# Mutating a minibinder against a phage regulatory CII family protein

Our target was a phage regulatory CII family protein from Pseudomonadota.

Target sequence: MKPDQKRRWHAMHARRLIAACGGLDESAGVCRVQKSQLSDYQSPHVEAFMPADVMADLEAYAGEPIYSRALVGELPEAAPVCLTEEVCDVVESAADLQRQVRRALADGSITPAEREALQRSHADLLAELAQVGAELARGA

Starting binder: SKVTEAMIILDEYYELMSPEQQKEYDALDKIAYIYDKNGASDKEEEELYQALMALLKEVKADN

The two are predicted to dock like this:
């Protein structure tokens, strides 16, 4: 990932996390950094990245690992995971698909590009279900 | 806020934007950053929101 794409990627997920906490003011109340620093993290125009302890505090407050989940998704697949973790991945992917549908319909229509992205997400979900099936068969 | 919600949606479309549209979004994003630092009136926030929504409609129509 190129450096400018990396800044934008991190800014995008920081913005999502801060919004889930209720905005800059509420986020500043639950972590060690102030609004000014938090606004830097959600800007792709500033080279400032959210520290892990701030990310952890905000995710605990939001109740969802918005940013850390995205970070894990950028890593190569690790050694085989247990069946429980694979089923959890299915549930998370289904929730992401629902969110994508809701956002695609924000203005009342689905474009061809949005439909293609939804089709890719659907294919990913099928692949994750196939992984669950493969693990169940492996145990046979 | 409405501005933040619009920007979260537009972030997901960034790679689908034309270079001209990306330049426009980057300028609006910089305005949002300035507002985060300095504050903004309700009118300024509404104008930014309307510009973001107009861009979103344009990007979705192109894709």
């Amino acid at each position: 990932m190129k450096p400018d794409q990396k800044r934008r990627w991190h800014a995008m997920h920081a913005r999502r996390l801060i919004a889930a906490c209720g905005g800059l003011d509420e986020s500043a109340g639950v972590c060690r950094v102030q609004k000014s620093q938090l606004s830097d993290y959600q800007s792709p125009h500033v080279e400032a990245f959210m520290p892990a302890d701030v990310m952890a505090d905000l995710e605990a407050y939001a109740g969802e690992p918005i940013y850390s989940r995205a970070l894990v998704g950028e890593l190569p697949e690790a050694a085989p995971v247990c069946l429980t973790e694979e089923v959890c991945d299915v549930v998370e992917s289904a929730a992401d698909l629902q969110r994508q549908v809701r956002r695609a319909l924000a203005d009342g229509s689905i474009t061809p590009a949005e439909r293609e992205a939804l089709q890719r997400s659907h294919a990913d979900l099928l692949a994750e279900l196939a992984q669950v099936g493969a693990e169940l068969a492996r145990g046979a | 806020s409405k501005v933040t919600e619009a920007m979260i949606i537009l972030d997901e479309y960034y790679e689908l934007m034309s270079p001209e549209q990306q330049k426009e979004y980057d300028a609006l994003d910089k305005i949002a950053y300035i507002y985060d630092k300095n504050g903004a009136s309700d009118k300024e926030e509404e104008e930014l929101y309307q510009a973001l929504m107009a861009l979103l409609k344009e990007v979705k129509a192109d894709n």

Every structure and effect here was computed, with each outcome judged from a predicted interface rather than measured.

## D29→L and N63→L

We began with binder D29, which formed a salt bridge with target R15 and rested against P44 and H45. Binder N63 had no lasting contact. With both changed to leucine, predicted affinity fell sharply, and the candidate was dropped. No reliable pose emerged, plausibly because leucine offered the arginine no countercharge.

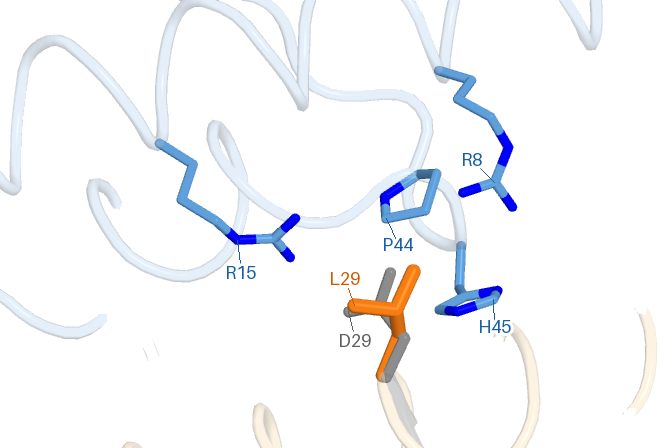
D29→L overlaid on the earlier pose near target R8, R15, P44 and H45, with the old side chain gray, the new one orange and target residues blue. Only one of the repeated predictions is pictured each time, with dashes for its possible hydrogen bonds; the description keeps to bonds found in a majority of the models.

## K60→N and N63→W

Neither of these residues near the binder's C-terminus engaged the target consistently. Predicted binding was essentially unchanged, so the starting design remained the parent sequence. The replacements found no steady partners either.

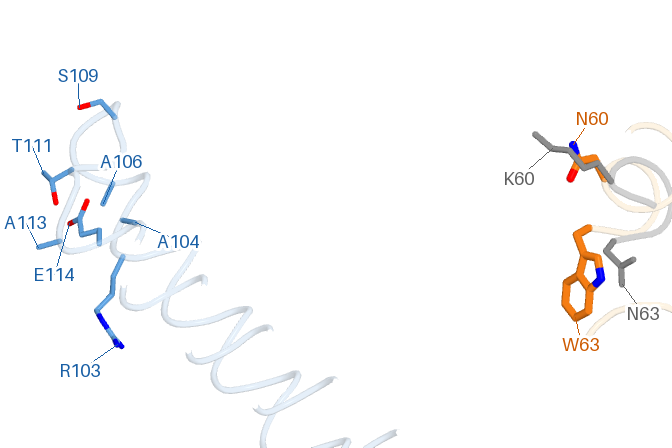
K60→N and N63→W with target R103, A104, A106, S109, T111, A113 and E114.

## L16→K and K30→L

Binder L16, in helix 1, had no regular partner, while K30, in helix 2, lay against target H45. The modelled interaction got stronger, and this candidate became the parent sequence. Leucine also lay against H45, K16 stayed unengaged, and binder D29 lost its H45 contact. Nothing there clearly explained the gain.

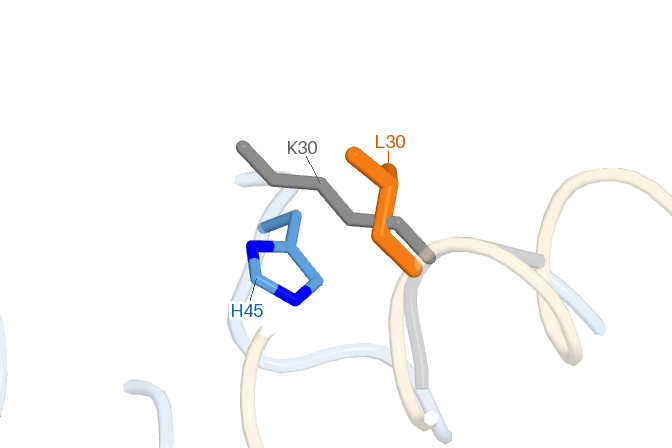
K30→L beside target H45.

## D26→G and Y33→Q

Binder D26 paired with target R8 and made a backbone hydrogen bond with H45. Binder Y33 covered target S39, D40, S43 and V46, hydrogen bonding to D40. This candidate was expected to be a much weaker binder and was set aside.

Glycine kept only the backbone bond. Glutamine bonded to target D40 and S43 but left S39 and V46, and binder K37 lost its bonds to S36 and S39. Losing the charge pair, the broad ring or both probably mattered.

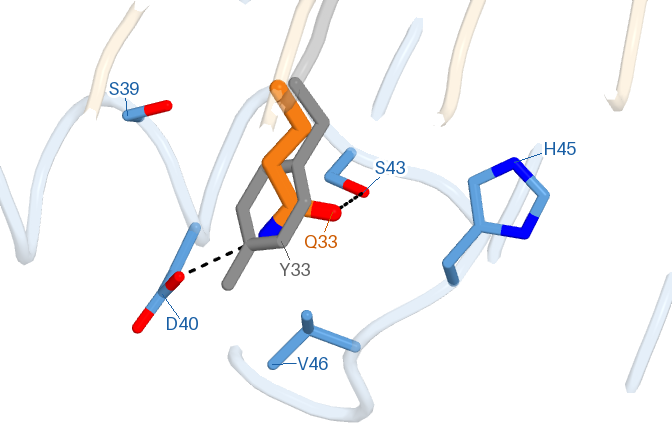
Y33→Q among target S39, D40, S43, H45 and V46.

## I8→M and D36→E

Binder I8 leaned on target R15 and R16, while D36 touched L24 and S39 and hydrogen bonded to Q42. Predicted binding was weaker, so the parent sequence stayed.

Methionine additionally reached target A19. Glutamate kept L24 and Q42 and bonded to S39, while binder K37 lost its own S39 bond. Notice that a longer reach did not guarantee a benefit.

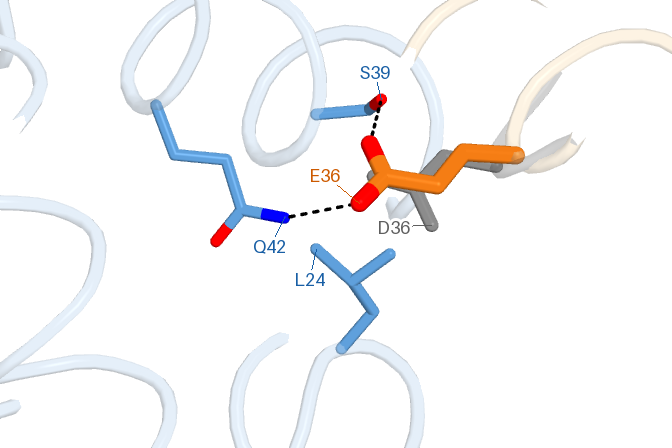
D36→E with target L24, S39 and Q42.

## D11→Q and D26→H

These binder aspartates each met a target arginine: D11 paired with R15 and touched M12, and D26 paired with R8 and bonded to H45. The mutations were predicted to impair binding severely and were discarded. The candidate had no dependable pose, likely because both arginines had lost an acidic partner.

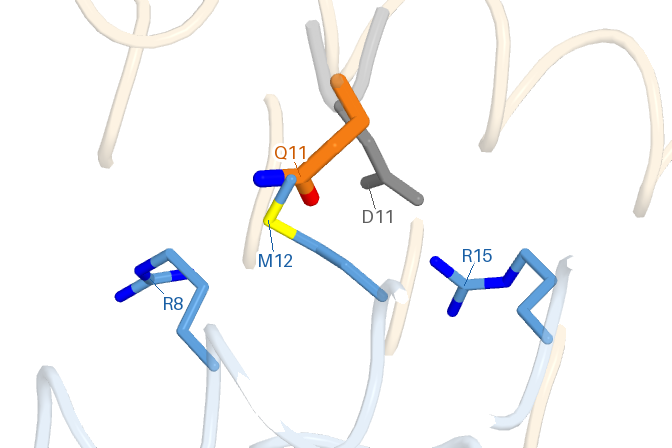
D11→Q superimposed on the earlier pose, with target R8, M12 and R15.

## Y14→L and D26→S

Here both binder residues served target R8, Y14 by packing against it and D26 through a salt bridge, alongside its bond to H45. Predicted affinity fell steeply, leaving the parent sequence in place. No convincing placement was found, suggesting that R8 needed the ring, the charge or both.

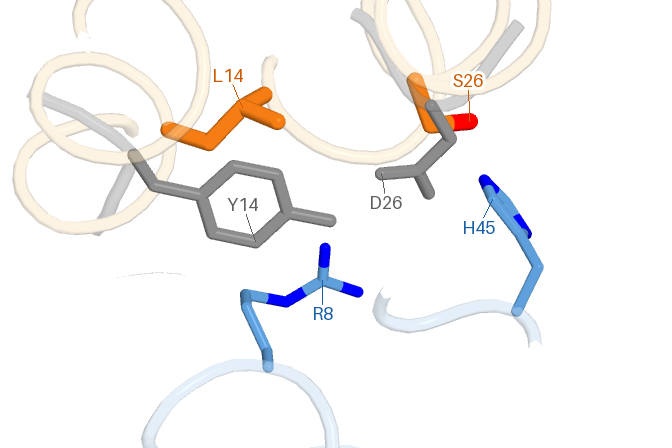
D26→S and Y14→L overlaid on the earlier pose, with target R8 and H45.

## D29→V and D36→N

Binder D29 paired with target R15 and touched P44, while D36 contacted L24, S39 and Q42. The modelled interaction got far weaker, and neither mutation was kept. Once again, a candidate with a nonpolar residue at 29 lacked a trustworthy pose. That pointed toward the lost salt bridge, though N36 could have contributed.

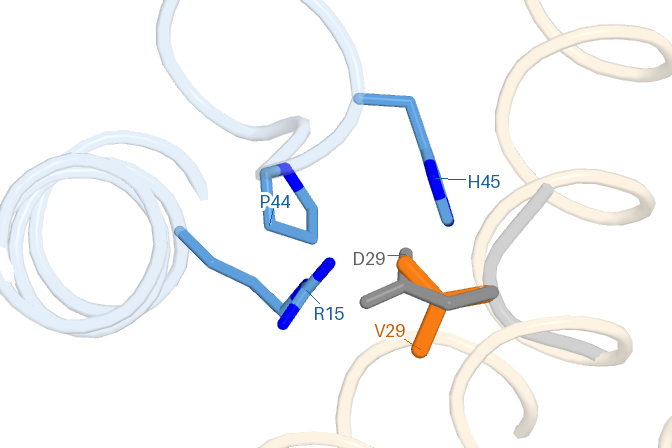
D29→V placed on the earlier pose, with target R15, P44 and H45.

## D11→A and L30→Y

Binder D11 contacted target M12 and paired with R15, and L30 sat against H45. Predicted binding was much weaker, so we stayed with the parent sequence.

Alanine still touched M12 but gave up the salt bridge. Tyrosine stayed against H45 and added a backbone hydrogen bond, and binder T4 settled against R15. Those additions apparently could not replace the charge pair.

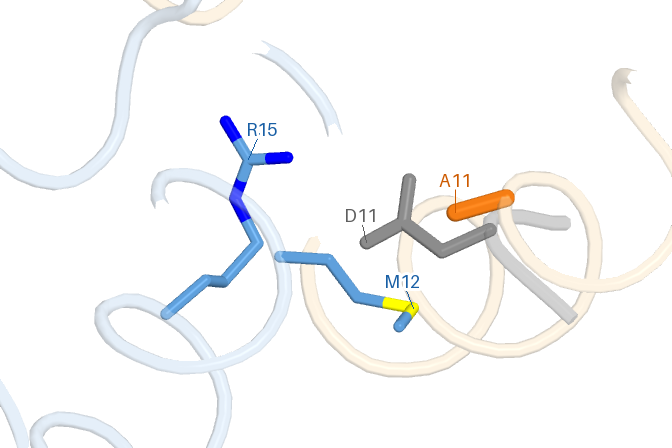
D11→A beside target M12 and R15.

## T4→Q and K37→H

Binder T4 only grazed target R15 and A19. Binder K37 hydrogen bonded to target S36 and S39 and formed a salt bridge with D40. The pair was predicted to impair binding and was not retained.

Glutamine packed against R15 and A19 and bonded to Q42 and the R15 backbone, and binder helix 2 gained contacts with H45 and S39. Histidine, however, only touched S36 and hydrogen bonded to D40. Losing the serine bonds from position 37 may have outweighed the gains.

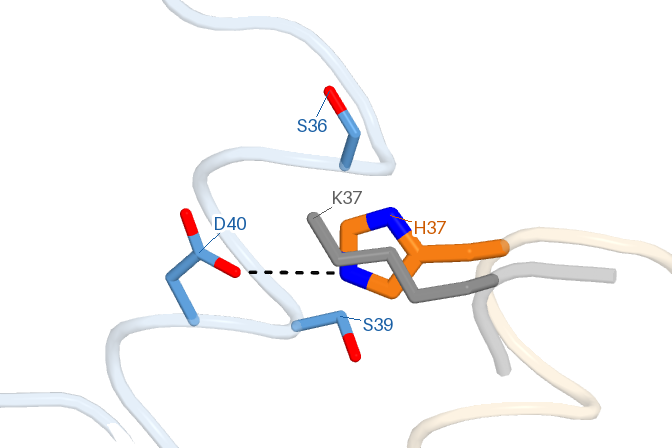
K37→H with target S36, S39 and D40.

## Y14→Q and Y25→L

Of these binder tyrosines, Y14 rested on target R8 and Y25 just brushed R15. Predicted affinity fell a long way, and the parent sequence stood. Glutamine scarcely reached R8, and leucine had no steady contact. Aromatic rings can shelter an arginine's flat end, which may be what went missing.

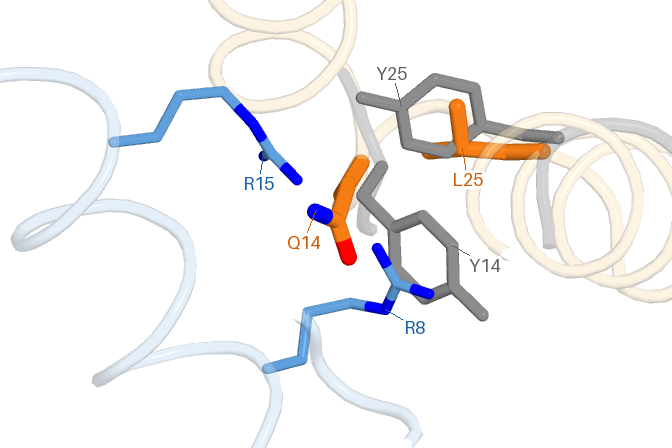
Y14→Q and Y25→L with target R8 and R15.

## D36→Q and K37→Q

We returned to binder D36, against target L24, S39 and Q42, and K37, bonded to S36, S39 and D40. This candidate was expected to be a stronger binder and became the parent sequence.

Binder Q36 touched L24 and hydrogen bonded to S39 and Q42. Binder Q37 bonded to S39, D40 and the S36 backbone, so the salt bridge proved dispensable here. Glutamine both donates and accepts hydrogen bonds, which probably suited this polar helix. The earlier E36 had the same contacts as Q36, hinting that neutrality helped, though neither mutation was tested alone.

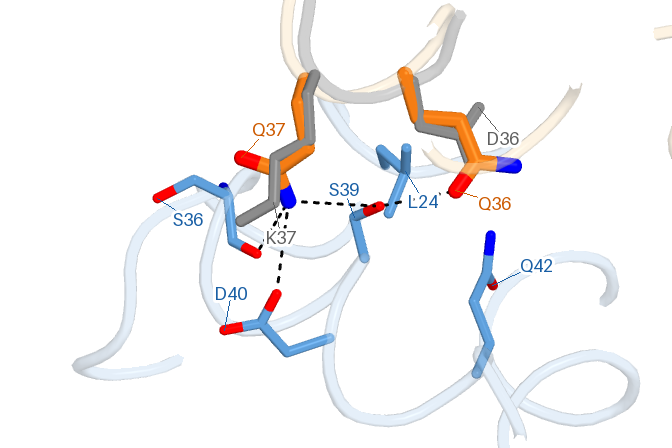
K37→Q and D36→Q with target L24, S36, S39, D40 and Q42.

## D29→E and L30→K

By now binder D29 paired with both target R8 and R15 and touched P44, while L30 lay against H45. Predicted affinity rose, and we carried both mutations forward, restoring the original lysine at 30.

Glutamate kept those contacts and added a hydrogen bond to H45, which lysine also touched. Nearby, binder D26 traded its backbone bond with H45 for packing, and D11 and Y25 lost contacts with R8. Extra reach with the same charge was a plausible benefit, but lysine's share was unresolved.

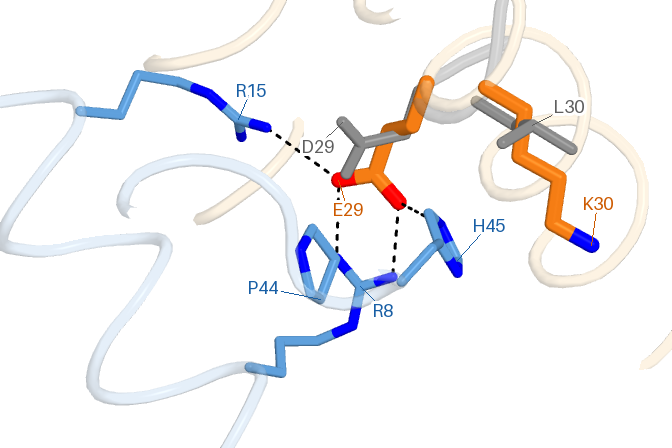
D29→E and L30→K with target R8, R15, P44 and H45.

## M7→F and Y33→A

Binder M7 packed against target R15, and Y33 spanned S39, D40, S43 and V46. The modelled interaction got dramatically weaker, so the parent sequence was unchanged. The pose became uncertain. Alanine could hardly fill the tyrosine's place, although a rigid phenylalanine might also have crowded R15.

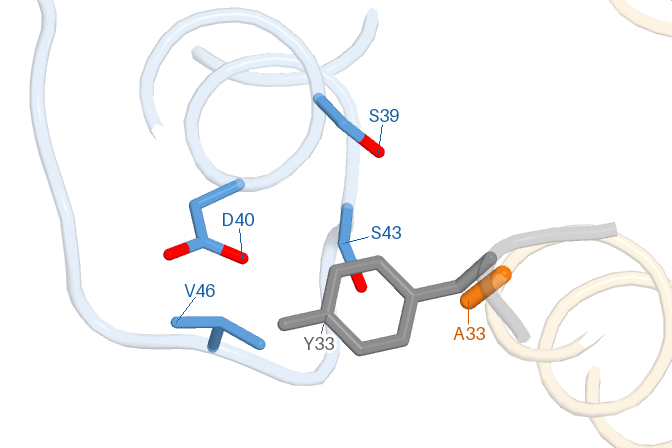
Y33→A with target S39, D40, S43 and V46.

## D26→M and E29→Q

Binder D26 paired with target R8, and E29 with R8 and R15; both contacted H45, and E29 touched P44. Predicted binding was far weaker, and the candidate was rejected. It had no credible pose. Since glutamine nearly matches glutamate in shape, lost charge at one or both positions was the likeliest cause.

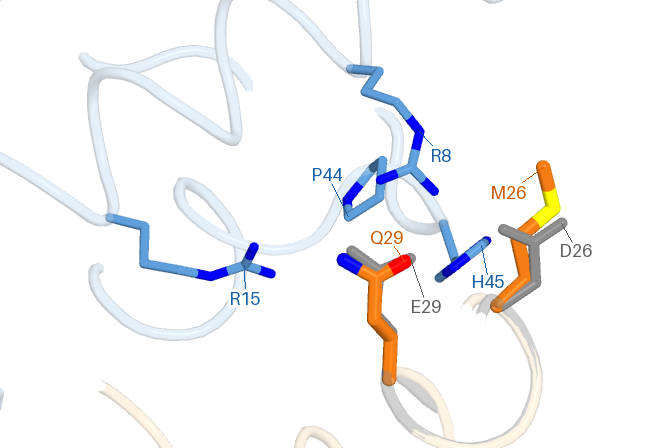
E29→Q and D26→M overlaid on the earlier pose, with target R8, R15, P44 and H45.

## D11→N and Y25→D

Binder D11 touched target M12 and paired with R15, to which Y25 now hydrogen bonded. These mutations were predicted to impair binding greatly and were left behind. No well-defined pose remained. Net charge was preserved, suggesting that the acid's location, or the tyrosine itself, mattered.

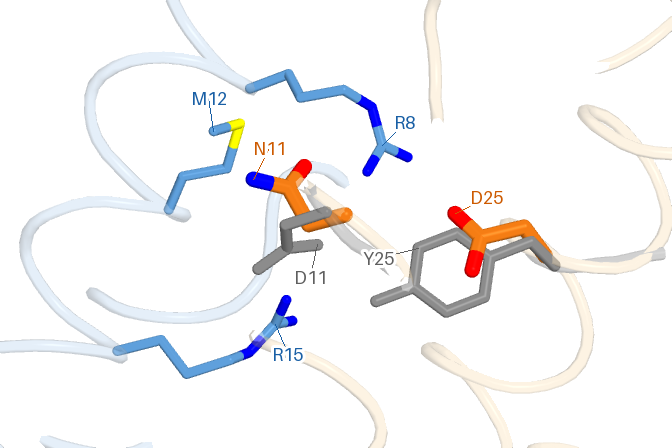
D11→N superimposed on the earlier pose, with target R8, M12 and R15.

## Y14→E and Y25→W

Binder Y14 lay against target R8, and Y25 bonded to R15. We kept the parent sequence, as this candidate was expected to be a far weaker binder. Glutamate packed against R8 and even formed a salt bridge, while tryptophan only skimmed both arginines. An added charge pair apparently could not make up for replacing the tyrosines.

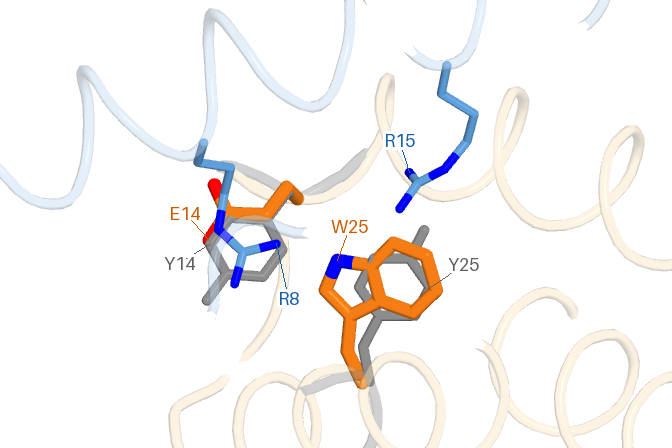
Y14→E and Y25→W with target R8 and R15.

## The design as a whole

The best design carried L16→K, D29→E, D36→Q and K37→Q. Its predicted binding was much stronger than at the start, with a confidently modelled interface.

Final binder: SKVTEAMIILDEYYEKMSPEQQKEYDALEKIAYIYQQNGASDKEEEELYQALMALLKEVKADN

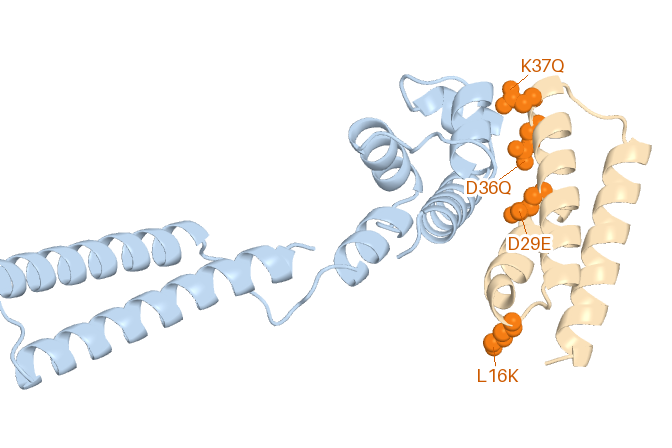
The final complex, with the target pale blue, the binder pale orange and side chains differing from the start as orange spheres.

## What the predictions favor

So what did this target want? With mutations always paired, these preferences remain inferences. Above all, the predictions favored acids at binder positions 11, 26 and 29 facing target R8 and R15, with glutamate at 29 also reaching H45. Around those arginines, they favored keeping binder Y14 and Y25 and the nonpolar M7 and I8.

Along binder helix 2, they favored tyrosine at 33 over target S39, D40, S43 and V46, and glutamines at 36 and 37 bonding to target S36, S39, D40 and Q42. Binder position 30 accommodated lysine or leucine against H45, while 16, 60 and 63 made no steady contact.

The changes to avoid were neutralizing those three acids, replacing those tyrosines, and adding new contacts at the expense of established ones.